# An antibody Fv against a Streptomyces PRC-barrel protein

The target was a PRC-barrel domain containing protein from Streptomyces, and the sequence used may be just one domain of it.

Target sequence: MITAEDIGCQVEDQEGRVGILRAVIRDYEDPAEAPGERRKRPTAFLRAEGGGTEWLVPPEHVRRAP

Starting antibody, heavy chain (HC) and light chain (LC): VH: QVQLVQSGAEVKKPGSSVKVSCKASGGSSRTQRFSWVRQAPGQGLEWMGWINLKLGTTNYAQKFQGRVIITADESSNTAYMELNSLKSEDTAVYYCAKPVIDSSSGGSGGGLPSIYIWGQGTMVTVSS VL: DIVLTQTPLSLPVSLGDQASISCRSSQSLLDSYGYNNLHWYLQKPGQSPKLLIYKASNRFSGVPDRFSGSGSGTDFTLKISRVEAEDLGVYFCSQTSFDFSMTFGAGTKLELK

Predicted structure:
């Protein structure tokens, strides 16, 4: 299971997207959700090597690449 | 739209090997995984393993560990599945399948769609 | 390891009938984001599987609204409100999210009579 110790490492999500782990936030609140409906949930932040848009996934769906 | 095109049907003798190819073309996808799934006549779907095209890493179903070799050529966006020591019970249609990202799921922090597209299948017949 | 159990394995119907197919997972497919990571495919005779429903209840593009999915955690259902001839074939549930592998149910054959 990935943790904050894996930040900066190459990782793979459950769909086989490859990226660099940029952050793991245990109690992330998505600002796009309405203020009364925001949920705290563990979130991994991935970004493609060489740049591009970050994507967010549950940490249980991410593993460190060898 | 991503499409998967597989190599043609094969007839093999027991004890030989087969290598099936799967090329992804069209569309744009950030997913790197190719999965191999087979289906014997009248039977269900049986996952064999996958490869991450970019990483070269594999994961094999325990039943096929030691007999299946999945490889890839990143430059041609092609995955290969080789099954060794063929037996008559290996007669099946062999499919490749690839996850795709549904661009219509635009919420921030949302879950990923686990949508797979499938190749047309490759019939492999093992008979003497 | 995750096991998906489908019932029934064979479902004889008349055209126009409602059909209901169950899939039970040996462990919860609900993730920490609240998504149920269970998917449904239809395989028509001589064809590769085609996606119908993803994440328990979302119809894939082009799938008629007579198909609906429901359920959460370990128990999932696919319903067809009015079966048409093009709906005949084998239905599979699957998961791909929790063990970095693919798991399939044994399939449910939807057939006439």

The site included an acidic hairpin from E12 to V18, a stretch from T53 to P66, and nearby loop residues such as D30, R41 and P42. Antibody residues below carry HC or LC and are numbered sequentially along each chain; unprefixed residues belong to the target. All structures, and every verdict on whether binding rose, fell or held, came from computation rather than measurement.

## The hairpin and the rim around E60

The first mutant combined HC N52->H, HC L112->K and LC S32->F. HC N52 had hydrogen-bonded to E12 and the G16 backbone, HC L112 had rested on R17, and LC S32 had touched P42 and hydrogen-bonded to E60. It ranked far worse than the starting design. No reliable complex emerged, but phenylalanine lacks a hydroxyl for E60, and lysine may have put like charge near R17.

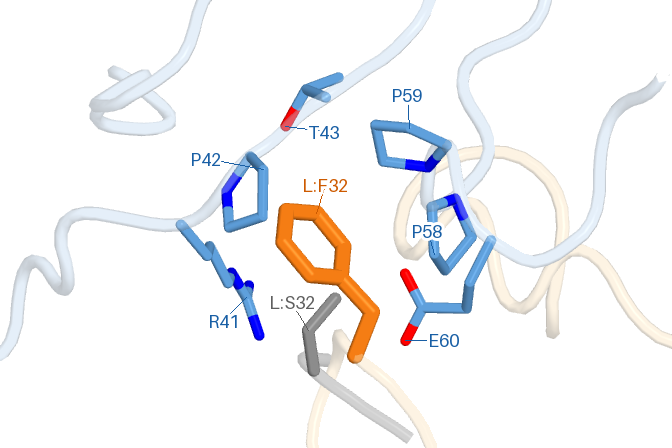
LC S32->F overlaid on the earlier pose near P42, P58 and E60, with the old side chain gray, the new one orange and target residues blue. Dashes in these pictures mark polar contacts in a single prediction; the description keeps to bonds found in a majority of the models.

Next came HC R33->N, HC K54->R and HC L55->V. HC R33 had formed a salt bridge with E12 and hydrogen bonds to the D13 and Q14 backbone. HC K54 had leaned on V18, and HC L55 on E12, V18 and A65. The calculation disfavored this set. Its pose was uncertain, though a short, neutral asparagine could not have kept the salt bridge.

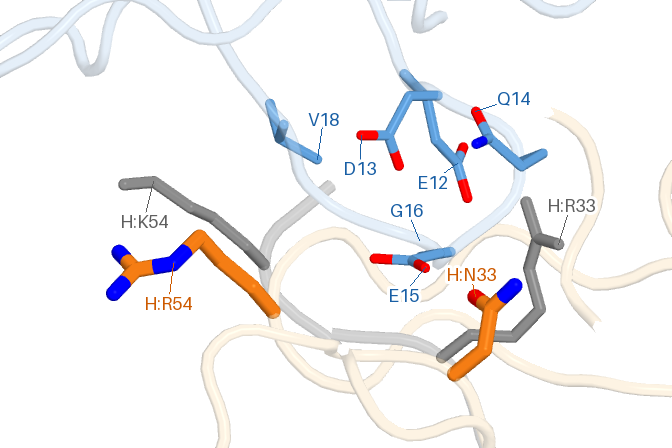
HC R33->N and HC K54->R beside target residues E12 to G16 and V18.

HC W50->I, HC L55->T and LC S32->N changed the tryptophan lying against R63, the leucine by V18 and the serine bonded to E60. The result ranked far worse. Without a trustworthy model, one can only suggest that smaller HC side chains covered less surface, or that asparagine fitted the serine's spot poorly.

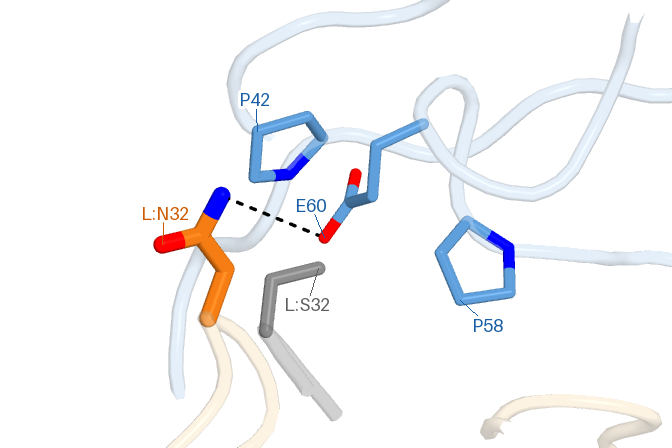
LC S32->N with P42, P58 and E60.

## The hairpin tip and its surroundings

Another mutant carried HC Q32->S, HC S114->L and LC F100->L. HC Q32 had paired backbone to backbone with G16, HC S114 had hydrogen-bonded to E15, and LC F100 had nestled among D13, Q14, H61, V62 and R63. This one ranked worse. Its placement was unresolved, but leucine may have filled that recess less fully than a flat ring.

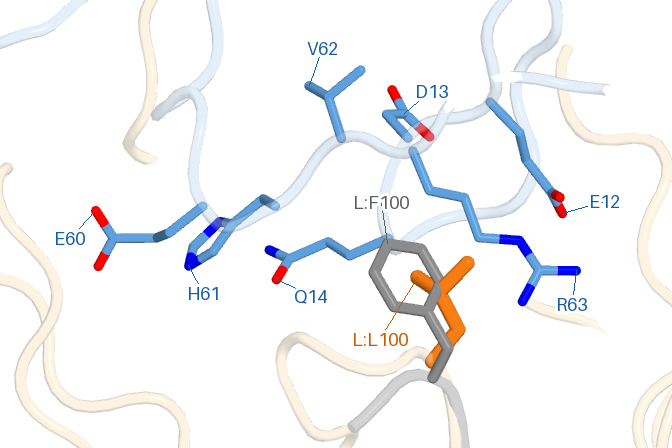
LC F100->L among E12 to Q14 and E60 to R63.

HC L55->F, HC S108->Y and HC Y116->V altered the leucine over V18 and A65, a serine hydrogen-bonded to D30, and a tyrosine with no lasting target contact. The combination was disfavored. HC F55 touched Q10, V18 and A65, while HC Y108 left D30 for Y28 and R41. LC Y33 lost its hydrogen bonds to R41 and T43, and HC K54 came off V18, so the added bulk may have displaced useful contacts.

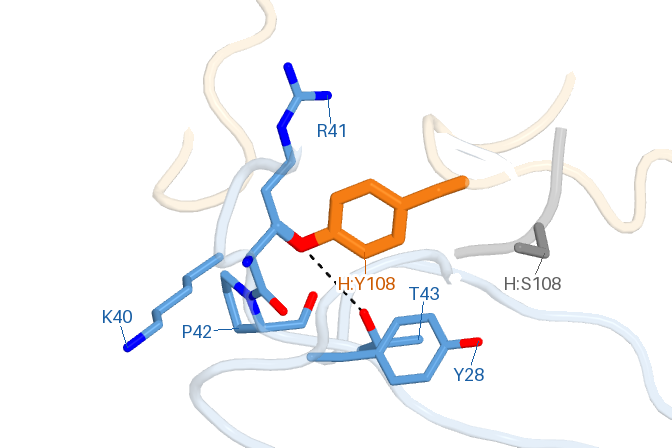
HC S108->Y near Y28, R41 and P42, with the old binder overlaid on the new pose.

## HC contacts along the hairpin

HC N52->R, HC G110->S and HC L112->F replaced the asparagine linking E12 and G16, a glycine grazing L56, and the leucine on R17. The calculation strongly disfavored them and produced no dependable pose. Arginine might seem a natural partner for E12, but it was perhaps too long to reproduce asparagine's close hydrogen bonds.

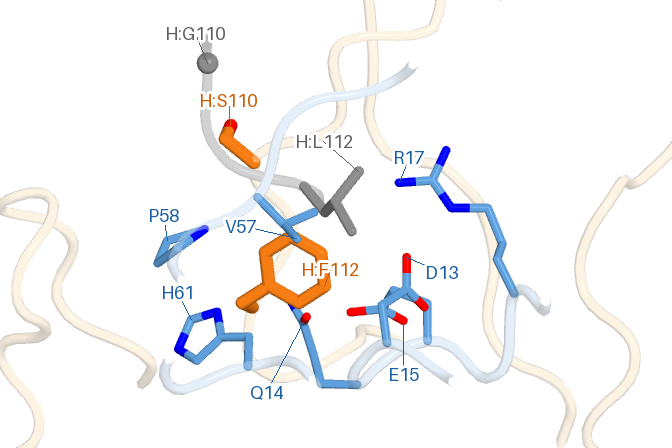
HC L112->F and HC G110->S overlaid on the earlier pose near E15, R17, V57 and H61.

HC R33->Y and HC N52->S changed both polar partners of E12, alongside HC L55->F at the leucine next to it. This mutant ranked far worse. The model was too uncertain to read, but losing arginine's charge and asparagine's reach plausibly left the glutamate poorly matched.

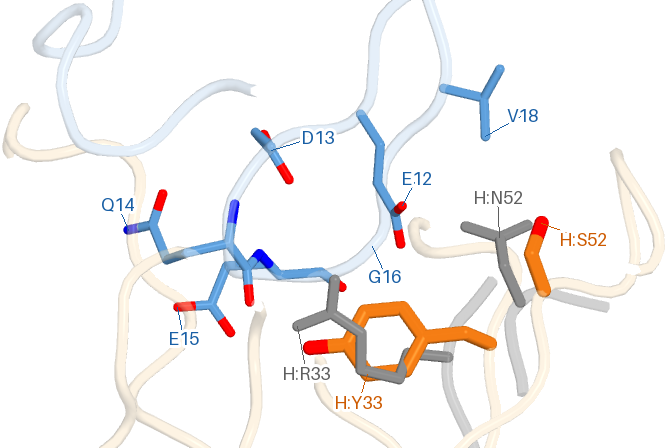
HC R33->Y and HC N52->S overlaid on the earlier pose beside E12, G16 and V18.

## LC CDR1 and the hairpin's polar partners

HC S114->Q, LC S32->V and LC N37->S replaced the serines bonded to E15 and E60, and an asparagine that only brushed H61. The ranking fell. No clear pose resulted, though valine, like phenylalanine before it, could offer E60 no side-chain hydrogen bond.

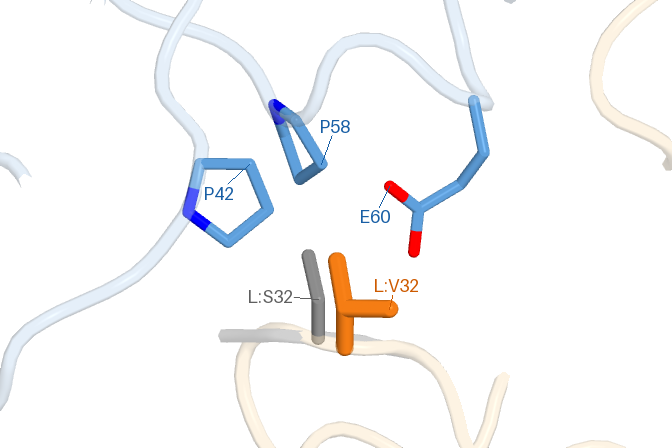
LC S32->V overlaid on the earlier pose with P42, P58 and E60.

Then came HC I101->L, LC D31->E and LC Y33->H. HC I101 had touched E15 and R17, and LC D31 had touched H61. LC Y33 had lain across R41, T43, V57 and P58, hydrogen-bonding to R41 and T43. These modest-looking replacements ranked far worse, with no credible complex. Histidine may have covered too little of that patch, and glutamate may have pushed negative charge toward E60.

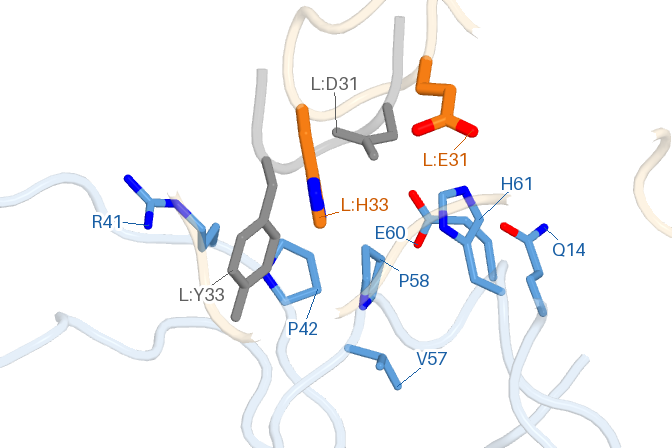
LC Y33->H and LC D31->E near R41, V57, P58, E60 and H61.

HC R30->A, HC N52->L and HC S114->Y changed an arginine resting on W55 and the like-charged R17, the asparagine at E12 and G16, and the serine at E15. The mutant was heavily disfavored and could not be placed reliably. Leucine resembles asparagine in shape but cannot make its side-chain hydrogen bonds, which may have outweighed any relief of charge repulsion.

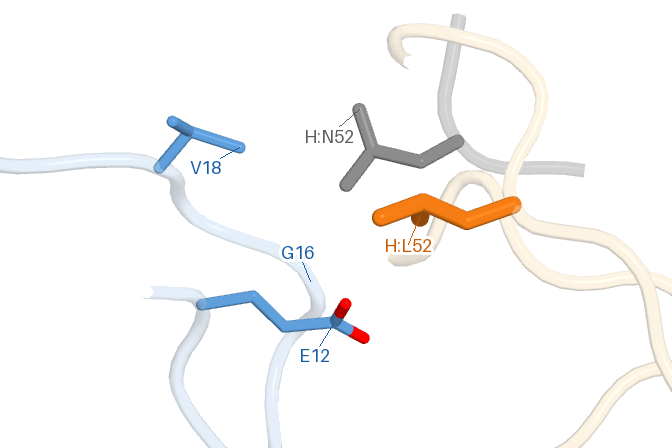
HC N52->L beside E12, G16 and V18.

## The patch from R41 to P58

The next mutant joined HC G109->P, LC Y33->W and LC D99->N. The glycine had skimmed D30 and L56, the tyrosine had covered the patch between R41 and P58, and the aspartate had made no stable contact. It ranked far better and became the current lead, with all three replacements carried forward.

LC W33 kept the tyrosine's packing partners, added L56, and hydrogen-bonded to the P42 backbone and, through its own backbone, to R39. Elsewhere, HC N59 gained a hydrogen bond to R63 as HC W50 left it. The larger ring probably suited this broad patch. HC P109 and LC N99 made no steady contact, but stiffening a loop or shedding negative charge near an acidic target could also have helped.

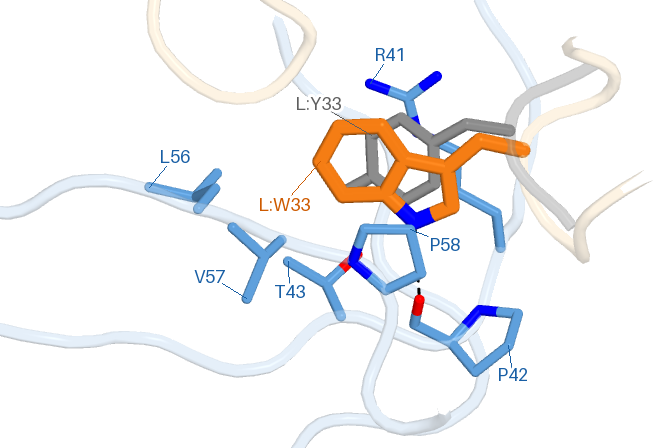
LC Y33->W against R41, P42, T43, L56, V57 and P58.

## The V18 side and the hairpin tip

In the current lead, HC L55 touched Q10, E12, V18 and A65, HC I101 lay on R17, and HC S114 hydrogen-bonded to E15. Making HC L55->I, HC I101->K and HC S114->W left the ranking about the same, and none was kept. HC I55 retained all but Q10, HC K101 had no steady partner, and HC W114 lay against E15 and R17. HC T31 traded packing on E15 for hydrogen bonds to the E15 and G16 backbone. Gains and losses may have cancelled.

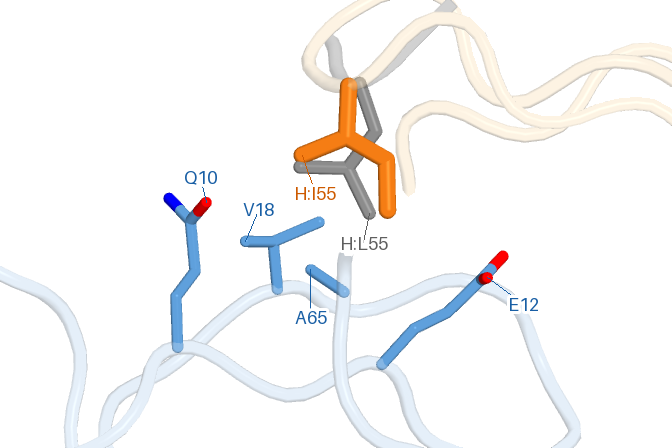
HC L55->I with Q10, E12, V18 and A65.

HC K54->W, LC G34->Q and LC S101->N replaced the lysine on V18 and small residues that only grazed R39 and Q14, respectively. This ranked worse than the current lead. HC W54 still touched just V18, and neither new LC side chain found a lasting partner. The bonds from HC N59 to R63 and LC W33 to R39 disappeared, the latter possibly because the neighboring glycine had allowed a particular loop shape.

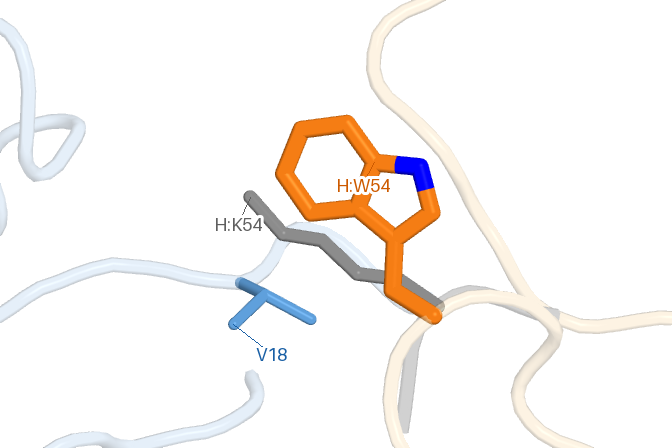
HC K54->W beside V18.

## HC CDR3 between E15 and L56

HC Q32->N, HC G110->R and HC P113->S changed the glutamine paired with the G16 backbone, a glycine lightly touching L56 and V57, and a proline at the edge of E15. The calculation favored this mutant, and all three replacements entered the current lead.

HC N32 paired with the backbone of both E15 and G16 and added a side-chain bond to G16. HC R110 formed a salt bridge with D30 and lay along L56. HC S113 hydrogen-bonded to E15 through both backbone and side chain, which proline could not do. HC S108 and HC P109 gained contacts with E54 and W55, while HC S114 lost its side-chain bond to E15. Better polar matching seems likely, though no replacement was tested alone.

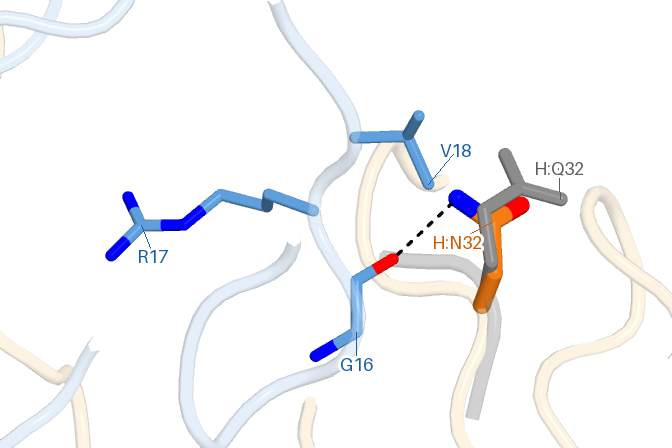
HC Q32->N next to G16, R17 and V18.

HC R110->G, HC S113->G and LC W33->Y removed the arginine at D30, the hydroxyl at E15 and the tryptophan spanning R41 to P58. The mutant ranked far worse than the current lead. HC G110 lost steady contact, and HC G113 kept only a backbone bond to E15. LC Y33 hydrogen-bonded to T43 but packed only on R41 and P58. This suggested that the removed side chains mattered as a group.

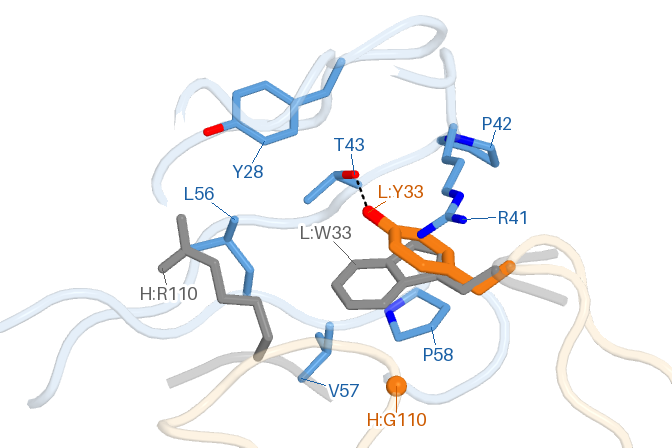
LC W33->Y and HC R110->G near R41, T43, L56, V57 and P58.

## The whole interface

The best design overall carried HC Q32->N, HC G109->P, HC G110->R, HC P113->S, LC Y33->W and LC D99->N. It ranked far better than the start, with a confidently predicted interface.

Final sequence: VH: QVQLVQSGAEVKKPGSSVKVSCKASGGSSRTNRFSWVRQAPGQGLEWMGWINLKLGTTNYAQKFQGRVIITADESSNTAYMELNSLKSEDTAVYYCAKPVIDSSSGGSPRGLSSIYIWGQGTMVTVSS VL: DIVLTQTPLSLPVSLGDQASISCRSSQSLLDSWGYNNLHWYLQKPGQSPKLLIYKASNRFSGVPDRFSGSGSGTDFTLKISRVEAEDLGVYFCSQTSFNFSMTFGAGTKLELK

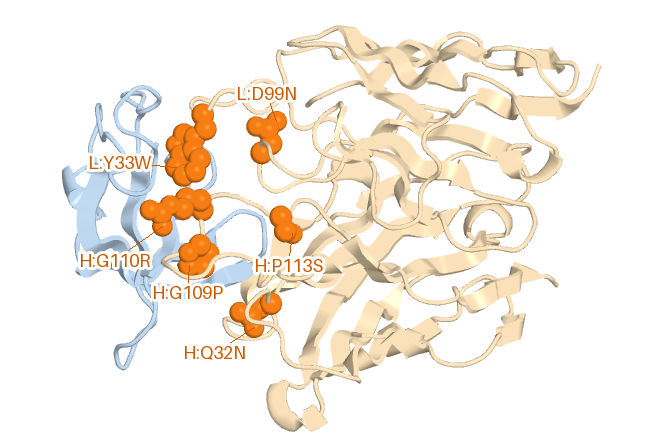
The final complex, with the target pale blue, the binder pale orange and side chains that differ from the start as orange spheres.

The predictions favored precise polar partners for the target's acids: HC R33 and HC N52 for E12, HC S113 for E15, HC R110 for D30 and LC S32 for E60. They also favored hydrogen bonds to exposed target backbone, from HC N32 at the hairpin and from HC CDR3 along L56. For packing, the preferred designs had a large aromatic at LC 33, phenylalanine at LC 100, and leucine or isoleucine at HC 55.

Every mutant that replaced HC R33, HC N52 or LC S32 was disfavored, as were those that shrank the ring at LC 33 or LC 100. Because replacements always came in groups, these are patterns rather than isolated effects. On that evidence, the predictions favor leaving those polar anchors alone, keeping the rings large, and avoiding bulk where it finds no new partner or displaces a hydrogen bond.